Target: a predicted ribosomal protein from Clostridium, possibly a single domain of it.

Target sequence: MKNKFLGFIGLIKRAGKLLEGYNICEEKIKKNKVYFIVMCHDISENTWNKFLNYSNKYKIPIAKLSYSKEELGNAIGTKEIKVVGVADKNMGKKLYDLWQKEEKL

Starting nanobody, numbered sequentially along the chain: EVQLVESGGGVVQPGRSLRLSCAASGFTLSTNFISWVRQAPGKGLEWIGDIYIGGITNYNPSLKSLVTISRDDSTNTLYLQMNSLRAEDTAIYYCAKEEPPFGPGFDLWGKGTLVTVSS

Structure prediction before any mutation:
């Protein structure tokens, strides 16, 4: 079964525009280099709240997915990942639009 | 489809309070930045404030003491409570969905609701 959302995250990584992990996402958010913050379903409450505060302060959209850290990791060729950021404005918008469509389903 | 519809406007006396509503359909308010914005006659747009995930609110500092933004997630409805209304609060009040940092300003607007503060 094809998943347009997870497939597009994979494309973002292949384009060199995916920030992988807590520390790099936090660093680049503070530099206004992140356009969409995406976290797995099983993200901790502490991590969620930290990035929610960043999302509000820097006006960056944020999503908590229905996908586990393993499912999100598999989409980008890794064992697991909890937090990713999109470093390209147009790709961030595309991924955000795809997420919004999934929320309606 | 996707829309925002404001209501609750009308003529009110100075010093009174008024609560405006904004009903959203076709998308979820709670996962977006949604703003109240107003436009007084002959003036530009003035941002009042917004609300985001978890009920986090941000306000225009000049209006913060006069307004409260809230949201009812079960009805997908946004509210603007305005207190101690003055003649300069006469305006068309809009709710608007903020464009994520992918574009300028707002990508969805309501038609607006007119508030006239007059004795």
């Amino acid at each position: 079964m094809k998943n347009k959302f997870l497939g597009f995250i994979g494309l973002i990584k292949r384009a060199g525009k995916l920030l992988e992990g807590y520390n790099i996402c936090e660093e680049k958010i503070k530099k206004n280099k992140v356009y969409f913050i995406v976290m797995c379903h099983d993200i901790s409450e502490n991590t969620w709240n930290k990035f929610l505060n960043y999302s509000n302060k820097y006006k960056i959209p944020i999503a908590k997915l229905s996908y586990s850290k393993e499912e999100l990791g598999n989409a980008i060729g890794t064992k697991e990942i909890k937090v990713v950021g999109v470093a390209d404005k147009n790709m961030g918008k595309k991924l955000y639009d795809l997420w919004q469509k999934e929320e309606k389903l | 489809e996707v829309q925002l519809v404001e209501s609750g406007g009308g003529v009110v006396q100075p010093g009174r309070s008024l609560r405006l509503s904004c009903a959203a359909s076709g998308f979820t308010l709670s996962t977006n930045f949604i703003s109240w914005v107003r436009q007084a006659p002959g003036k530009g747009l003035e941002w009042i404030g917004d609300i985001y995930i978890g009920g986090i609110t941000n306000y225009n500092p000049s209006l913060k003491s006069l307004v409260t933004i809230s949201r009812d997630d079960s009805t997908n409805t946004l509210y603007l409570q305005m207190n101690s209304l003055r003649a300069e609060d006469t305006a068309i009040y809009y709710c608007a969905k903020e464009e994520p940092p992918f574009g300028p300003g707002f990508d969805l607007w309501g038609k607006g609701t007119l508030v006239t503060v007059s004795s």

All structures and binding effects here are computed from modelled interfaces, not measured.

## Round 1: F102P

Q: What does F102P, in the binder's CDR3 loop, do to binding?

A: It is expected to hurt. Proline removes an aromatic ring and restricts the backbone, but neither design can be placed reliably on the target, so contacts cannot explain the result.

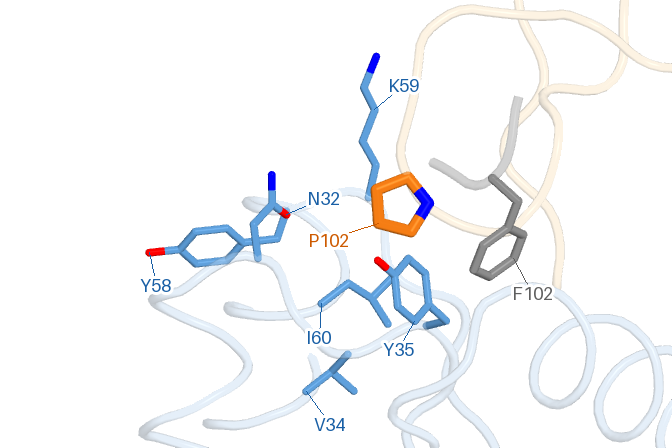
F102P near target Y35 and K59, with the old binder laid onto the new pose, the old side chain gray, the new one orange and target residues blue. Dashes in these pictures mark polar contacts in a single prediction; the discussion ignores those that don't recur across predictions.

## Round 2: N58P and P101L

Q: How does the binder fare with N58P in CDR2 and P101L in CDR3?

A: Computed binding goes down, so the start remains the best design so far. The binding geometry is still uncertain, and neither replacement can be blamed alone.

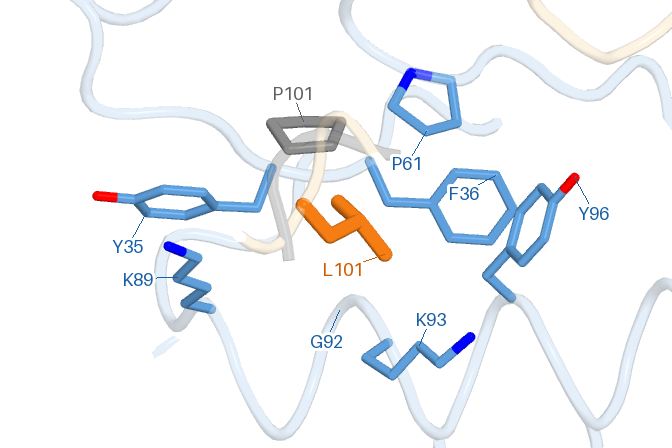
P101L near target Y35, P61 and Y96.

## Round 3: G26E

Q: What follows when G26E adds a negative charge to CDR1?

A: Predicted affinity rises, and G26E is carried forward. The binder now takes a well-defined position, with its E26 forming a salt bridge to target K104. That attraction may help settle a previously uncertain interface.

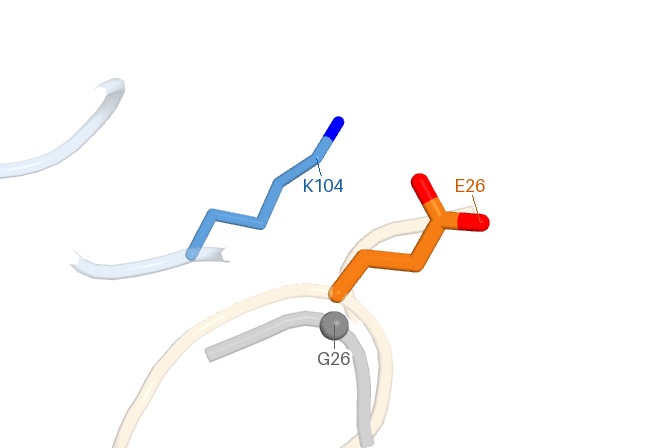
G26E beside target K104.

## Round 4: G54S

Q: What is the effect of G54S in CDR2?

A: Predicted affinity falls sharply, so glycine stays. Binder G54 only grazes target L52, and with serine the complex is no longer modelled with confidence. A polar hydroxyl may be unwelcome beside that leucine.

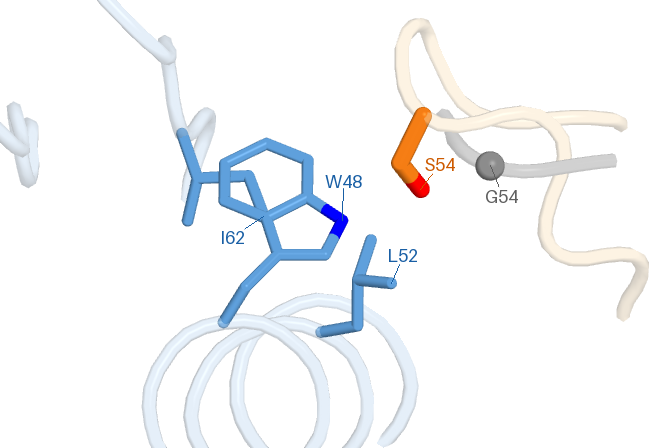
G54S with target W48, L52 and I62.

## Round 5: F33I

Q: F33I trades a CDR1 ring for a branched side chain. What happens?

A: It is predicted to impair binding severely and is dropped. Binder F33 rests against target K59, whereas the variant has no dependable placement. A flat ring probably covers the lysine's hydrocarbon stem better than isoleucine can.

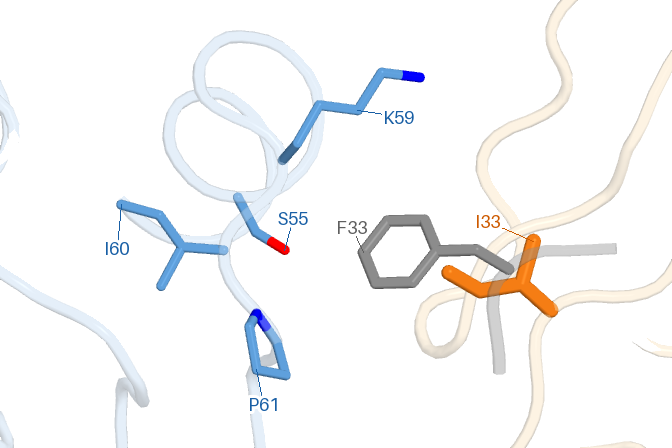
F33I near target S55, K59 and P61.

## Round 6: T31I

Q: How does T31I, also in CDR1, affect binding?

A: Computed binding goes up, and T31I is kept. Binder T31 lies against target W99 and hydrogen-bonds to Q100. Isoleucine gives up that bond but packs against W99, Q100 and E103, while binder Y52 gains contact with target I62. The broader packing seems to outweigh the lost bond.

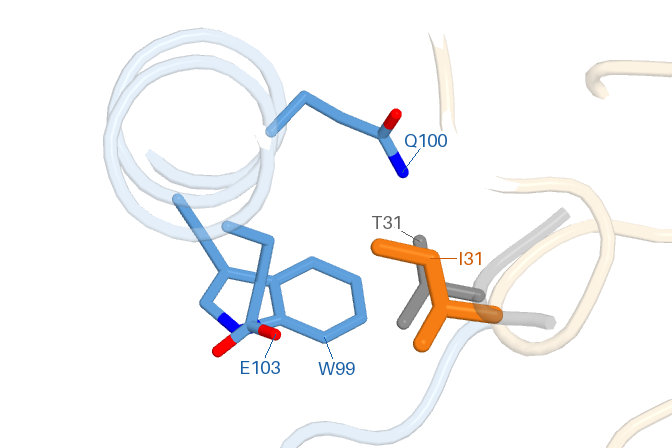
T31I with target W99, Q100 and E103.

## Round 7: G54A

Q: What comes of adding a methyl group to CDR2 with G54A?

A: Predicted affinity increases, and G54A joins the best design so far. Binder G54 has no persistent contact at this stage, while alanine brushes target L52. Binder Y52 loses its packing against target I62. These small shifts explain little, though the contrast with serine suggests a preference for a small nonpolar group.

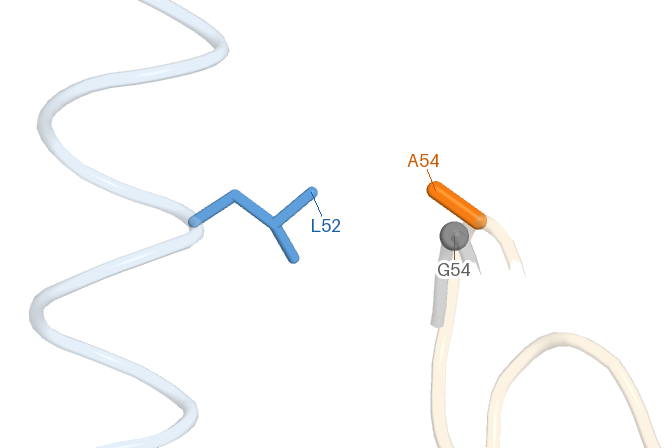
G54A beside target L52.

## Round 8: E26Y

Q: What if E26Y puts an aromatic ring in CDR1?

A: The replacement is expected to hurt, so glutamate stays. Binder E26 by now touches target K104 only lightly, and tyrosine finds no lasting partner. Its bulk may be a burden with nothing to lie against.

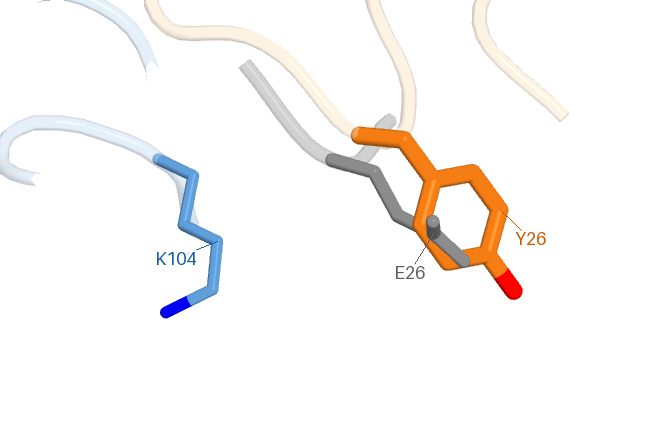
E26Y near target K104.

## Round 9: Y52F

Q: Y52F removes a hydroxyl from CDR2. How does the design respond?

A: Computed binding goes down steeply, and tyrosine is retained. Both rings lie against target L52, S55 and N56, and phenylalanine also packs against I62. Only tyrosine hydrogen-bonds to S55 and the I62 backbone, so losing those bonds is the likely cost.

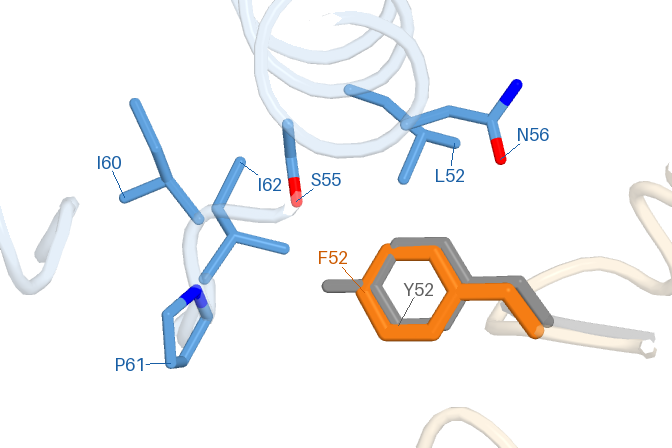
Y52F among target L52, S55, N56 and I62.

## Round 10: E99W

Q: What does E99W in CDR3 do?

A: Predicted affinity is about unchanged, and the replacement is not adopted. Binder E99 contacts target K93 and Y96, forming a salt bridge with K93 but sitting near the like-charged D97. Tryptophan loses the bridge and extends the packing to target P61 and G92.

Meanwhile, binder D107 takes over both the bridge and the closeness to D97, and binder F102 trades target P61 and G92 for target N32. The gains and losses appear to cancel.

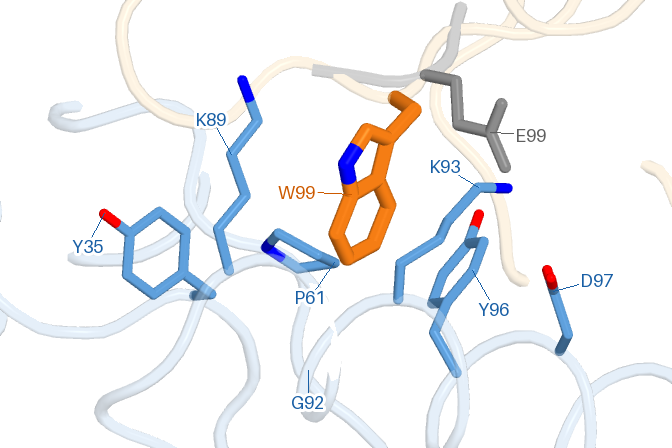
E99W with target P61, G92, K93, Y96 and D97.

## Round 11: I31T

Q: What happens when I31T returns threonine to CDR1?

A: Predicted affinity decreases, so isoleucine stays. Threonine keeps contact with target W99 and regains the hydrogen bond to Q100, but loses the packing against E103. As in round 6, the larger nonpolar surface seems to matter more.

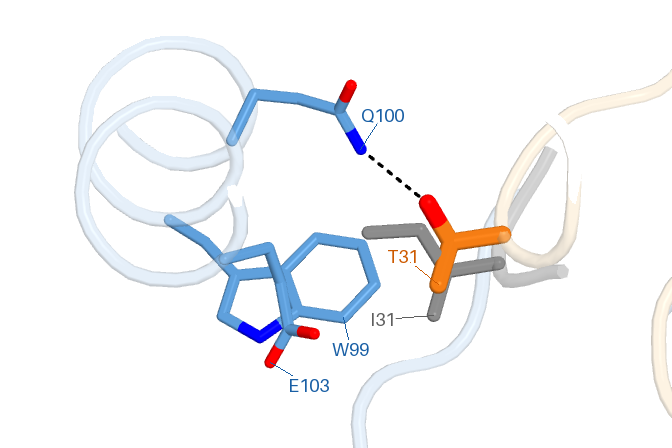
I31T with target W99, Q100 and E103.

## Round 12: E26G

Q: And when E26G returns glycine to the same loop?

A: Computed binding holds roughly steady, and E26 remains. Glycine loses only a glancing contact with target K104. The charge that appeared useful in round 3 therefore seems dispensable in this design.

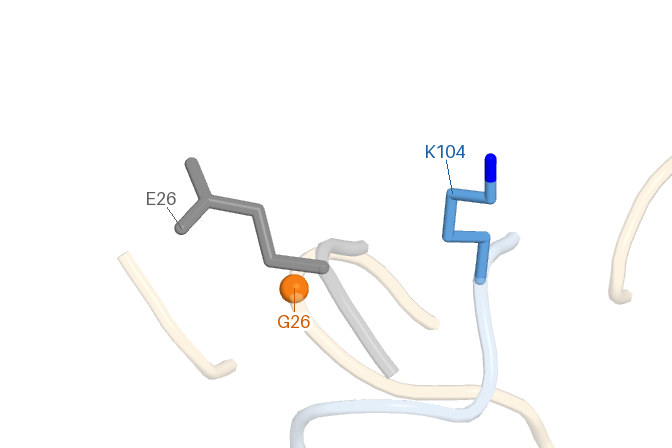
E26G near target K104.

## Round 13: P100V and P101V

Q: How do P100V and P101V in CDR3 fare together?

A: The pair is predicted to improve binding, and both are carried forward. Binder V100 keeps the proline's contact with target K59 and adds P61. Binder V101 stays against target Y35, leaves P61 and forms a backbone-to-backbone hydrogen bond with K59.

Unlike proline, valine has a backbone NH to donate, which may explain the gain, though neither replacement is tested alone.

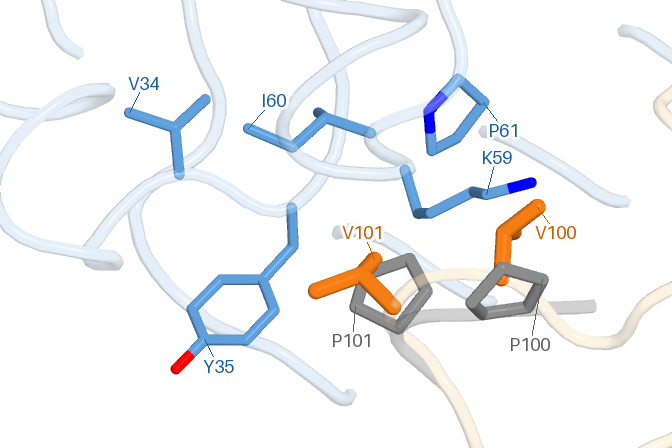
P100V and P101V with target Y35, K59 and P61.

## Round 14: N58G

Q: What results from removing a CDR2 side chain with N58G?

A: Predicted affinity falls, and asparagine is kept. Binder N58 hydrogen-bonds to target N56, while glycine makes no stable contact. The missing bond is a plausible cause.

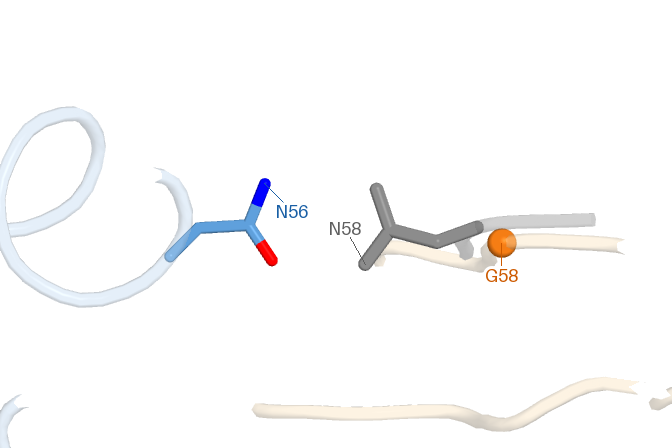
N58G beside target N56.

## Round 15: N32P and I53V

Q: What about N32P in CDR1 combined with I53V in CDR2?

A: Together they are expected to hurt badly, and neither is kept. Binder N32 hydrogen-bonds to target Y96 and Q100, which proline merely skims. Binder V53, like I53, sits against target W48 and L52.

Elsewhere, binder T28 and K97 lose their hydrogen bonds to the target's E103 backbone and Y96, respectively, and binder I31 leaves target W99. This suggests that proline disturbs CDR1, but the two effects cannot be separated.

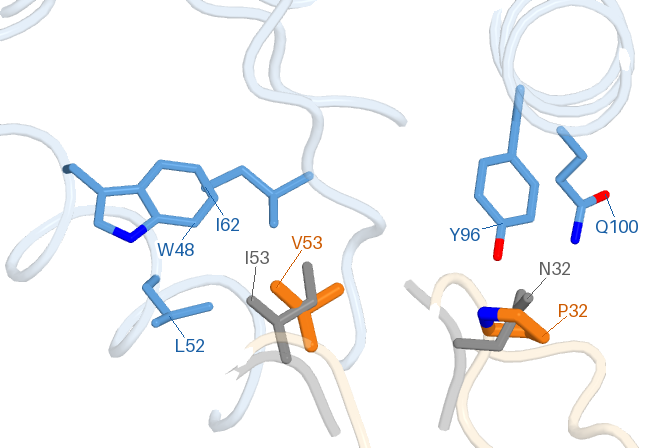
N32P and I53V with target W48, L52, Y96 and Q100.

## Round 16: I53L

Q: I53L moves the branch point of a CDR2 side chain. What is the outcome?

A: Computed binding goes down, so isoleucine stays. Binder I53 reaches both target W48 and L52, but leucine reaches only L52. Since the two are the same size, shape probably makes the difference.

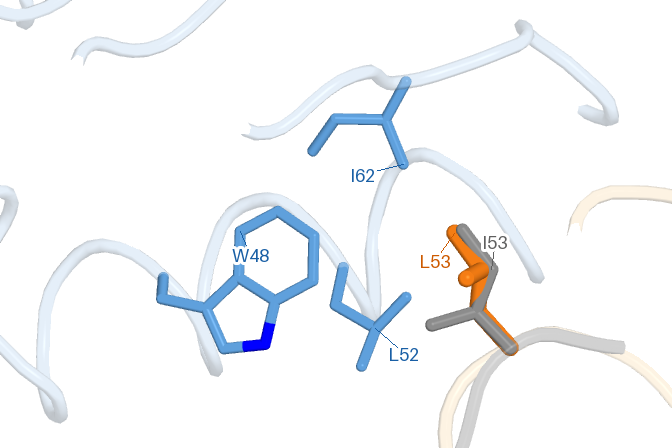
I53L near target W48, L52 and I62.

## What the predictions favor

The best design overall comes from round 13 and carries G26E, T31I, G54A, P100V and P101V. Its predicted binding is far better than the start's, and its interface is modelled with confidence.

Final sequence: EVQLVESGGGVVQPGRSLRLSCAASEFTLSINFISWVRQAPGKGLEWIGDIYIAGITNYNPSLKSLVTISRDDSTNTLYLQMNSLRAEDTAIYYCAKEEVVFGPGFDLWGKGTLVTVSS

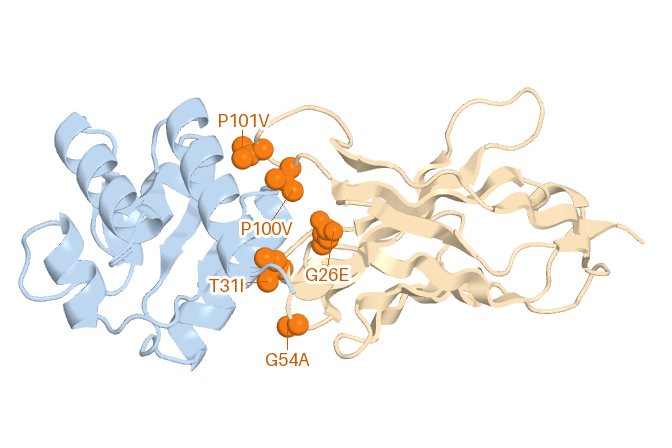
The whole final complex, with the target pale blue, the binder pale orange and side chains that differ from the start as orange spheres.

The predictions favor a binder that surrounds target K59. Binder F33 and V100 pack against it, V101 bonds to its backbone, and the untested D50 and E98 supply salt bridges. Nearby, the ring of binder F102 spans target Y35, P61, G92, K93 and Y96.

In CDR2, they favor tyrosine with its hydroxyl at 52, isoleucine at 53, a small nonpolar alanine at 54 and a hydrogen-bonding asparagine at 58. In CDR1, they favor nonpolar I31 against target W99, and probably N32 for its bonds to target Y96 and Q100. Binder position 26 accepts glutamate or glycine once the interface is established, and 99 accepts glutamate or tryptophan.

The binder replacements most worth avoiding are F33I, Y52F, G54S and the pairing of N32P with I53V, all expected to hurt greatly. Smaller predicted losses come from E26Y, I31T, I53L, N58G, F102P and the pairing of N58P with P101L.